# Shaping a minibinder for a DUF4376 protein

How does a small protein grip a surface where greasy side chains sit among charges, and helices give way to loops? It must cover the nonpolar parts without stranding polar groups away from water. That is the problem for our 63-residue minibinder, whose target is a DUF4376 domain-containing protein from Chitiniphilus. Every structure and binding outcome here is computed, and none is measured.

Target sequence: MADKPELDINAARFELLSRLPAWETAERAAGIDHAGRRWLTTPEALQDIRDSLLAGMVPGGVWVDAAREVIPMTLGELQTLWTACVERGAAIYQRRLELEAQIAQMDREQLASFMPSWPEEIVG

Starting binder: SSDLSKEERREEVKKIVEEIIEKMKKATVILADNPDIVSEEDYFEVQEIGWKLQMFYDRNFRR

A model of the two together, with the target as the first chain:
Amino acid sequence: MADKPELDINAARFELLSRLPAWETAERAAGIDHAGRRWLTTPEALQDIRDSLLAGMVPGGVWVDAAREVIPMTLGELQTLWTACVERGAAIYQRRLELEAQIAQMDREQLASFMPSWPEEIVG
Amino acid sequence: SSDLSKEERREEVKKIVEEIIEKMKKATVILADNPDIVSEEDYFEVQEIGWKLQMFYDRNFRR
């Protein structure tokens, strides 16, 4: 007896894989926690950080956080924020590669219920 | 109005979003197992909504 039609597993897998670039873009732009504040990491925000570091100056000695608060900021402090952004971007790309590998090995039920998440962070 | 603290209200939303995500996972499995309920396009659309909800959850409750 033939089973009833099922969702094509290859189409399901391809669909999830095709979402990962947009997932990565959204994760990169979602902001970062650093030095007790939330900072924007949109492409424009990252460009501003790069431009200030390249110029070797922090305009007005301040930076604006994600809550639109004006915060005193030294060049050295801006460099530490940039380092955190670079590390986050690397972690996001590494996570995407992990998700690609996971999706490649999923069966139909796993593909149907899969929603990308981050492992719970361990503090301490 | 409620006298709940900000943390209590935040925790309540977190729990509700967790429940919605789990119910969406259940629904998408049923739809995948029964492709005659909705179109393939509509199945992929609702699954993508679940992805966006998971991303909202991680951004607000797991960081």

Each variant carries swaps in the binder and is compared with the best design so far, the parent sequence.

## Phenylalanine in place of Tyr43, glutamine in place of Trp51

What would you anticipate from these swaps in the second helix?

Result: A predicted decline. Trp51 lies against target Leu16, Arg19, Leu20, Phe114, Met115 and Pro116, and hydrogen-bonds to the Phe114 backbone. Glutamine keeps only Arg19 and Pro116. Phe43 retains target Leu7 and adds Ala112, so losing the large indole ring is the likelier cause, though neither swap is isolated.

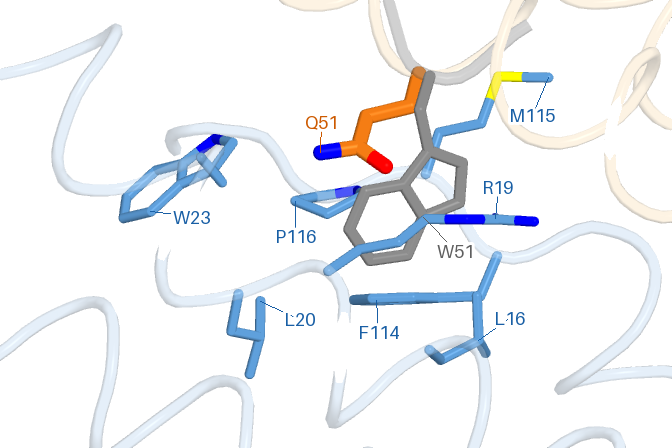
Glutamine in place of Trp51 near target Leu16, Arg19 and Phe114, with the old side chain gray, the new orange and target residues blue. Dashes in these pictures mark polar contacts in a single prediction; a bond that most other predictions lack is treated as absent in the text.

## Isoleucine in place of Tyr43

Is this variant going to bind worse?

Result: Yes, by prediction. Tyrosine rests on target Leu7, whereas isoleucine finds no steady partner, although binder Ala32 now meets Leu7. An aromatic ring's reach may matter more than greasiness alone.

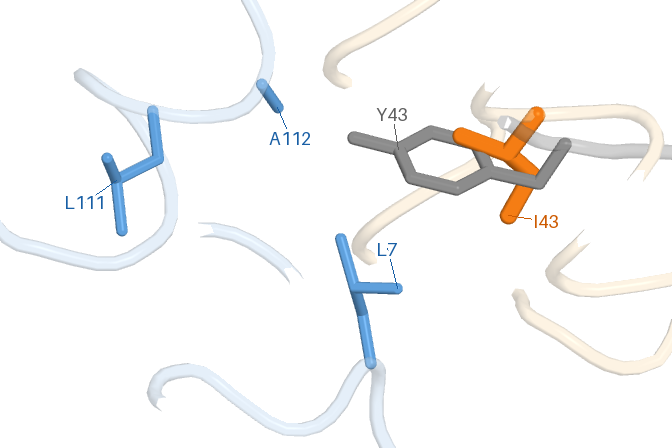
Isoleucine in place of Tyr43, with target Leu7, Leu111 and Ala112.

## Threonine in place of Arg59

Suppose a colleague expects weaker binding. Do you agree?

Result: Predicted binding is comparable. Arginine, late in the second helix, leans on target Ala30; threonine only grazes Ala30 and Arg38. The long side chain seems dispensable.

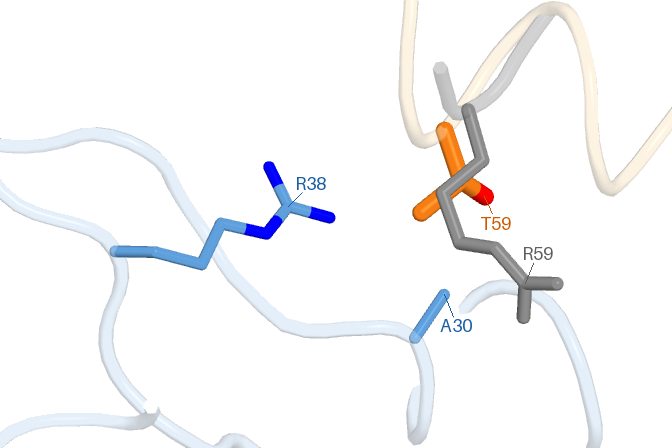
Threonine in place of Arg59, with target Ala30 and Arg38.

## Aspartate in place of Asn34, valine in place of Gly50

Would this variant bind less well than the parent sequence?

Result: Yes, far less well in the model, which cannot place it reliably. Asn34, in the connecting loop, hydrogen-bonds to target Lys4, while Gly50 in the second helix skims Met115. Valine may crowd that spot, or aspartate may upset the loop.

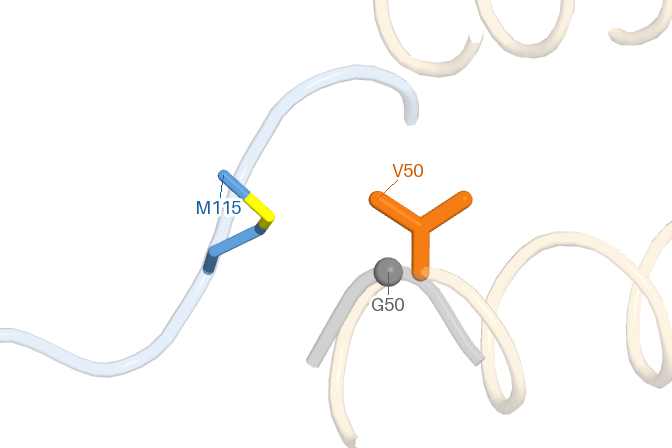
Valine in place of Gly50, with target Met115.

## Aspartate in place of Glu48

Does shortening this second-helix acid improve, impair or maintain binding?

Result: It likely maintains predicted binding. Glutamate touches target Arg19 but sits near the negative Glu15. Aspartate avoids that neighbor and forms a salt bridge with Arg19, yet gains nothing, perhaps because water competes for these charges.

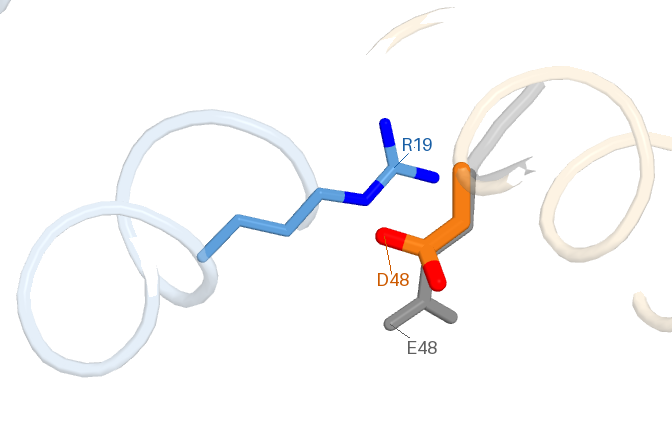
Aspartate in place of Glu48, with target Arg19.

## Alanine in place of Glu40, tyrosine in place of Arg63

Should this pair go forward?

Result: No, it is predicted to undermine binding. Glu40 in the second helix contacts target Leu7, and alanine does not. At the tail, where arginine has no steady partner, tyrosine merely brushes target Asp33. Uncovering Leu7 may be the cost, despite a new salt bridge from the binder's own Asp33 to target Arg108.

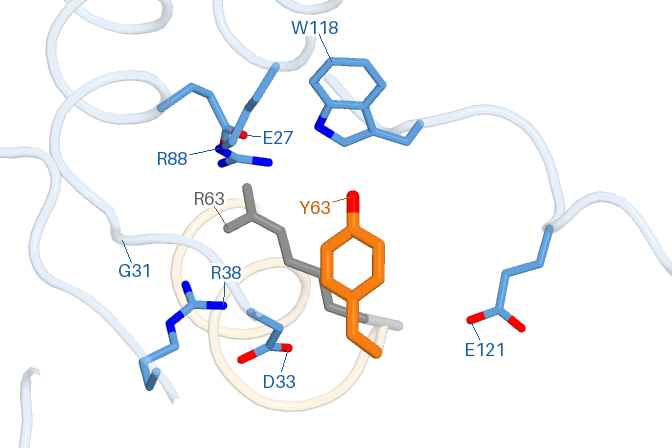
Tyrosine in place of Arg63, with target Asp33, Arg38 and Trp118.

## Aspartate in place of Val29

What do you expect from this first-helix swap?

Result: A large predicted decline, with no dependable binding arrangement. Valine nestles against target Glu109, Ala112 and Ser113. Aspartate would put a partly buried negative charge beside another, a plausible reason.

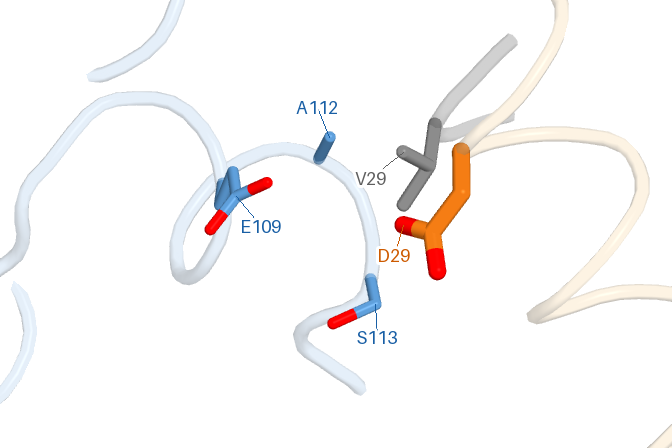
Aspartate in place of Val29, with target Glu109, Ala112 and Ser113.

## Asparagine in place of Lys25, phenylalanine in place of Arg63

Will this variant bind worse?

Result: Yes, far worse by prediction, and its placement is uncertain. Lys25 stretches from the first helix across target Ser113 and Met115, which short, polar asparagine may cover poorly. Arg63 has no steady contact to lose, but phenylalanine could still contribute.

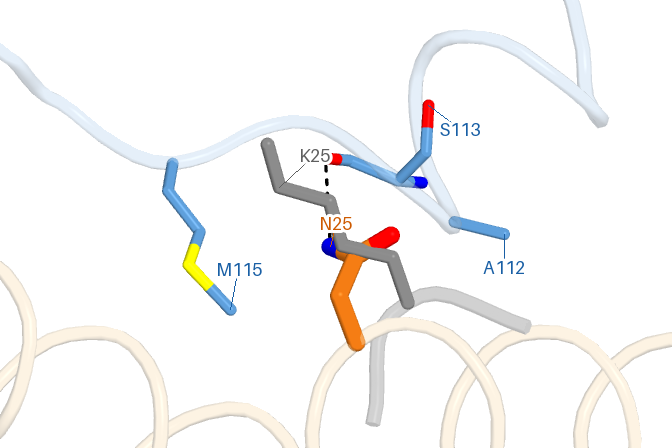
Asparagine in place of Lys25, with target Ala112, Ser113 and Met115.

## Leucine in place of Lys25, tyrosine in place of Met55

Your colleague predicts poorer binding. What is your opinion?

Result: The prediction agrees with your colleague. Leucine keeps target Ser113 and Met115, and Tyr55 in the second helix keeps Trp23 while adding Ala26. However, binder Thr28 loses its hydrogen bond to the target Ala112 backbone, and binder Asp58 approaches the like-charged target Glu27. The binder may be seated less comfortably.

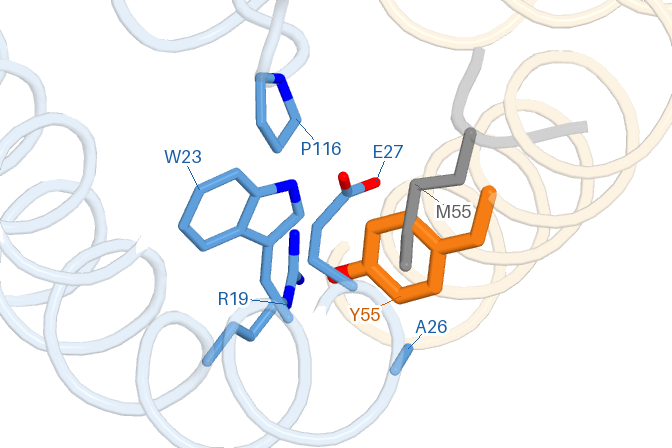
Tyrosine in place of Met55, with target Trp23, Ala26 and Glu27.

## Tyrosine in place of Lys25, leucine in place of Phe44

Would this pair weaken binding?

Result: Yes, greatly in the model, leaving no trustworthy complex. Phe44 in the second helix covers target Ala12 and Glu15, a patch leucine may underfill. Tyrosine may also fit poorly where lysine meets target Ser113 and Met115.

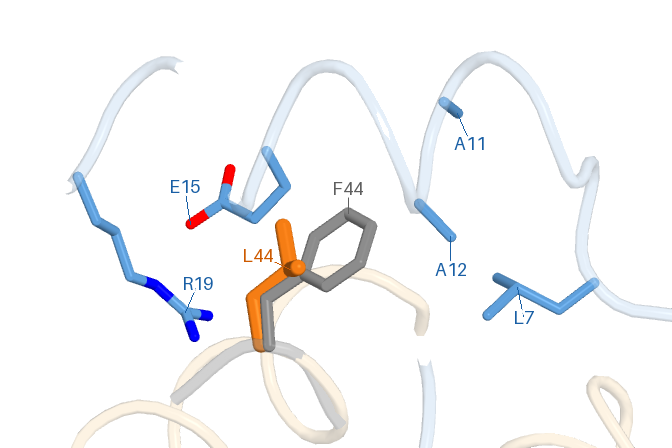
Leucine in place of Phe44, laid onto the parent's pose, with target Leu7, Ala12 and Glu15.

## Serine in place of Ile21

Estimate the effect: improved, impaired or maintained?

Result: Predicted binding is likely impaired. Both residues hardly reach target Met115, so direct contacts explain little. Binder Lys25 loses target Ser113, hinting that isoleucine supports the first helix's position.

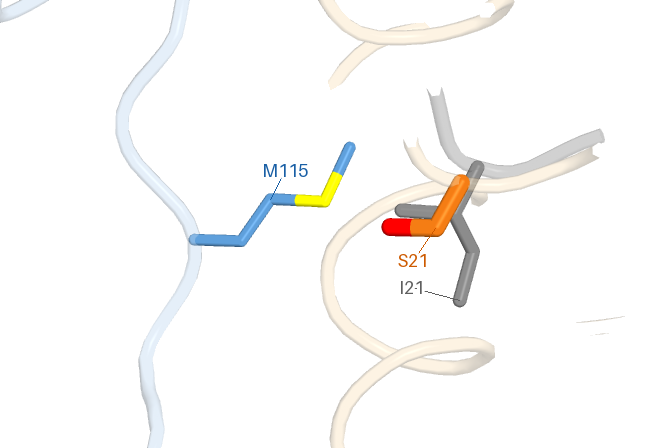
Serine in place of Ile21, with target Met115.

## Arginine in place of Trp51, tyrosine in place of Asp58

Do these swaps belong in the next round?

Result: No, predicted binding falls sharply, and no reliable fit emerges. Arginine would bring positive charge into tryptophan's largely greasy pocket, beside target Arg19. Tyrosine replaces a second-helix aspartate that contacts target Ser117 and hydrogen-bonds to the Trp118 backbone. Either could be costly.

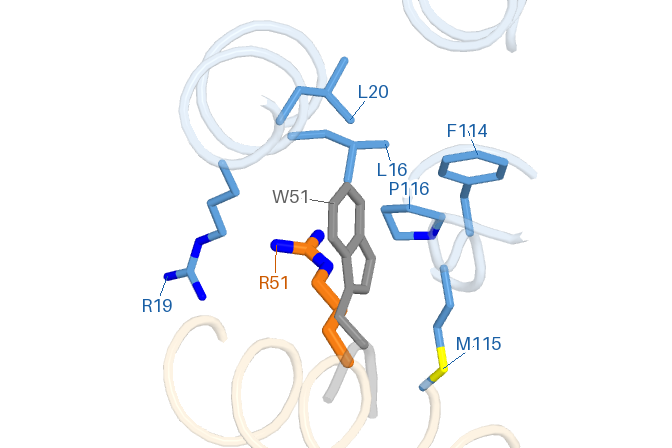
Arginine in place of Trp51, with target Leu16, Arg19, Leu20 and Phe114.

## Glutamate in place of Gln47

What outcome would you anticipate in mid-helix?

Result: A steep predicted decline, without a credible docking position. Glutamine hydrogen-bonds to target Arg19 and the Leu111 backbone. Glutamate has nearly the same shape but cannot donate a hydrogen bond to a backbone carbonyl, which probably outweighs any attraction to arginine.

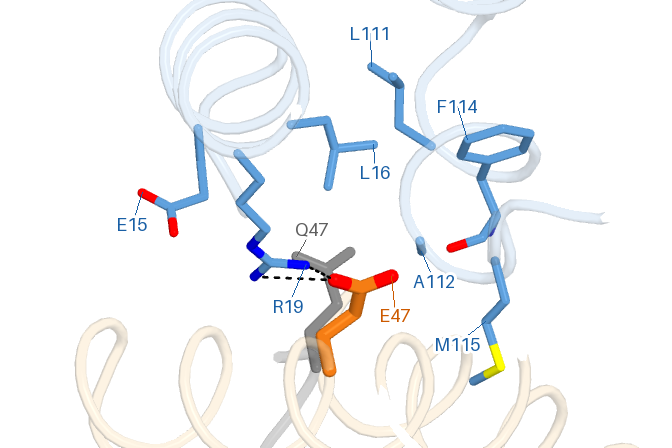
Glutamate in place of Gln47, with target Arg19, Leu111 and Ala112.

## Leucine in place of Thr28, glycine in place of Pro35

Is this variant going to bind worse?

Result: No, it is predicted to bind better. Leucine in the first helix gives up threonine's hydrogen bond to target Ala112, only brushing Ala112 and Met115. In the loop, proline's packing against target Pro5 and Glu6 gives way to a backbone hydrogen bond between glycine and Pro5.

Binder Ala32 also pairs backbones with target Leu7, and binder Asp33 forms a salt bridge with target Arg108, though Val29 and Glu40 on the binder shed contacts. Glycine's flexibility and free backbone NH may allow this reseating, but credit belongs to the pair. Both swaps enter the parent sequence.

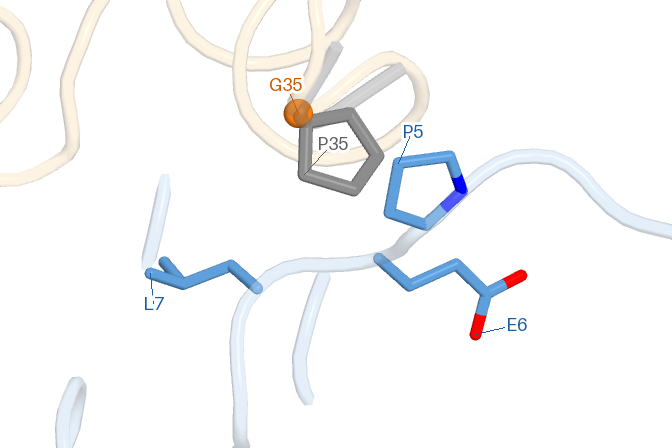
Glycine in place of Pro35, with target Pro5, Glu6 and Leu7.

## Phenylalanine in place of Tyr43

Is a colleague right to expect poorer binding from this swap alone?

Result: No, predicted binding is stronger. In this parent, both rings contact target Leu7 and Ala112, so the partners do not explain the gain. Removing a hydroxyl from nonpolar surroundings may lower the cost of shedding water. Phe43 is carried forward.

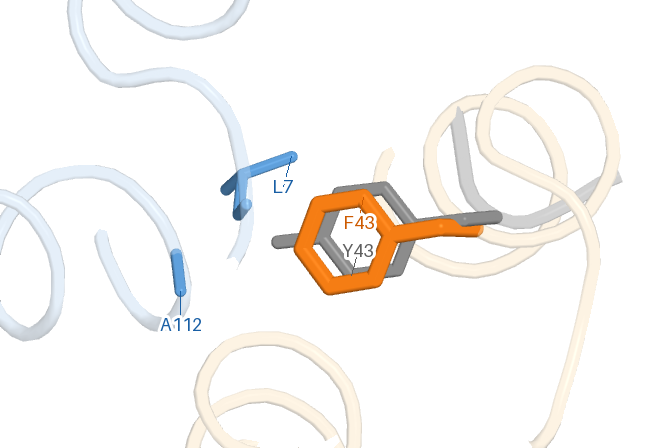
Phenylalanine in place of Tyr43, with target Leu7 and Ala112.

## Leucine in place of Asp33, tyrosine in place of Phe43

Would this variant bind less well?

Result: Yes, by prediction. Leucine in the first helix keeps contact with target Glu109 and removes a like-charge pairing there, but forfeits the Arg108 salt bridge. Tyrosine loses target Ala112 and undoes the previous swap, so the salt bridge's own value remains unclear.

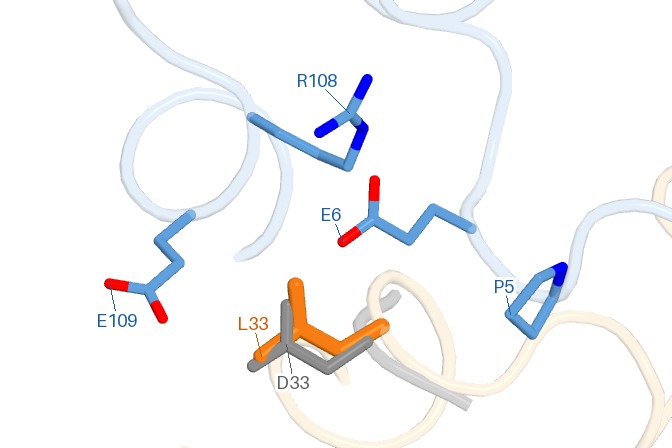
Leucine in place of binder Asp33, with target Arg108 and Glu109.

## Leucine in place of Glu48, asparagine in place of Asp58

Does removing these charges improve, impair or maintain binding?

Result: It likely maintains predicted binding, so the parent sequence stays. Leucine still touches target Arg19, with no repulsion from Glu15. Asparagine hydrogen-bonds to the target Pro116 backbone instead of Trp118, and binder Arg62 loses its own bond to Trp118. Gains and losses may cancel.

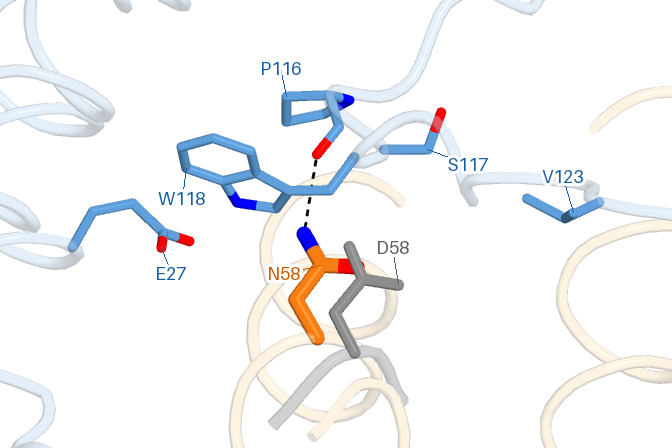
Asparagine in place of Asp58, with target Pro116, Ser117 and Trp118.

## What this target wants

The best design carries Leu28, Gly35 and Phe43. It has a confidently modelled interface and is predicted to bind far better than the start.

Final binder: SSDLSKEERREEVKKIVEEIIEKMKKALVILADNGDIVSEEDFFEVQEIGWKLQMFYDRNFRR

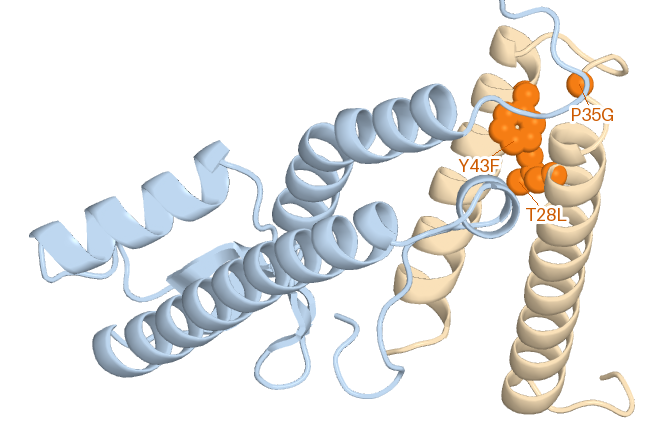
The final complex, with the target pale blue, the binder pale orange and side chains differing from the start as orange spheres.

The predictions favor an aromatic core on the binder's second helix: Trp51 between the target's helix and loop, Phe44 over target Ala12, and Phe43 against target Leu7 and Ala112. Beside them, they favor neutral Gln47, able to both donate and accept hydrogen bonds. On the first helix, they favor nonpolar Ile21 and Val29, and Leu28 together with a loop Gly35 that meets the target's backbone.

Binder positions 48 and 59 appear tolerant, and 58 accepts asparagine alongside Leu48. Lys25 and Gly50 are worth retaining, though they change only in paired variants. Above all, the predictions argue against negative charge at binder positions 29 and 47, and against giving up the aromatic rings.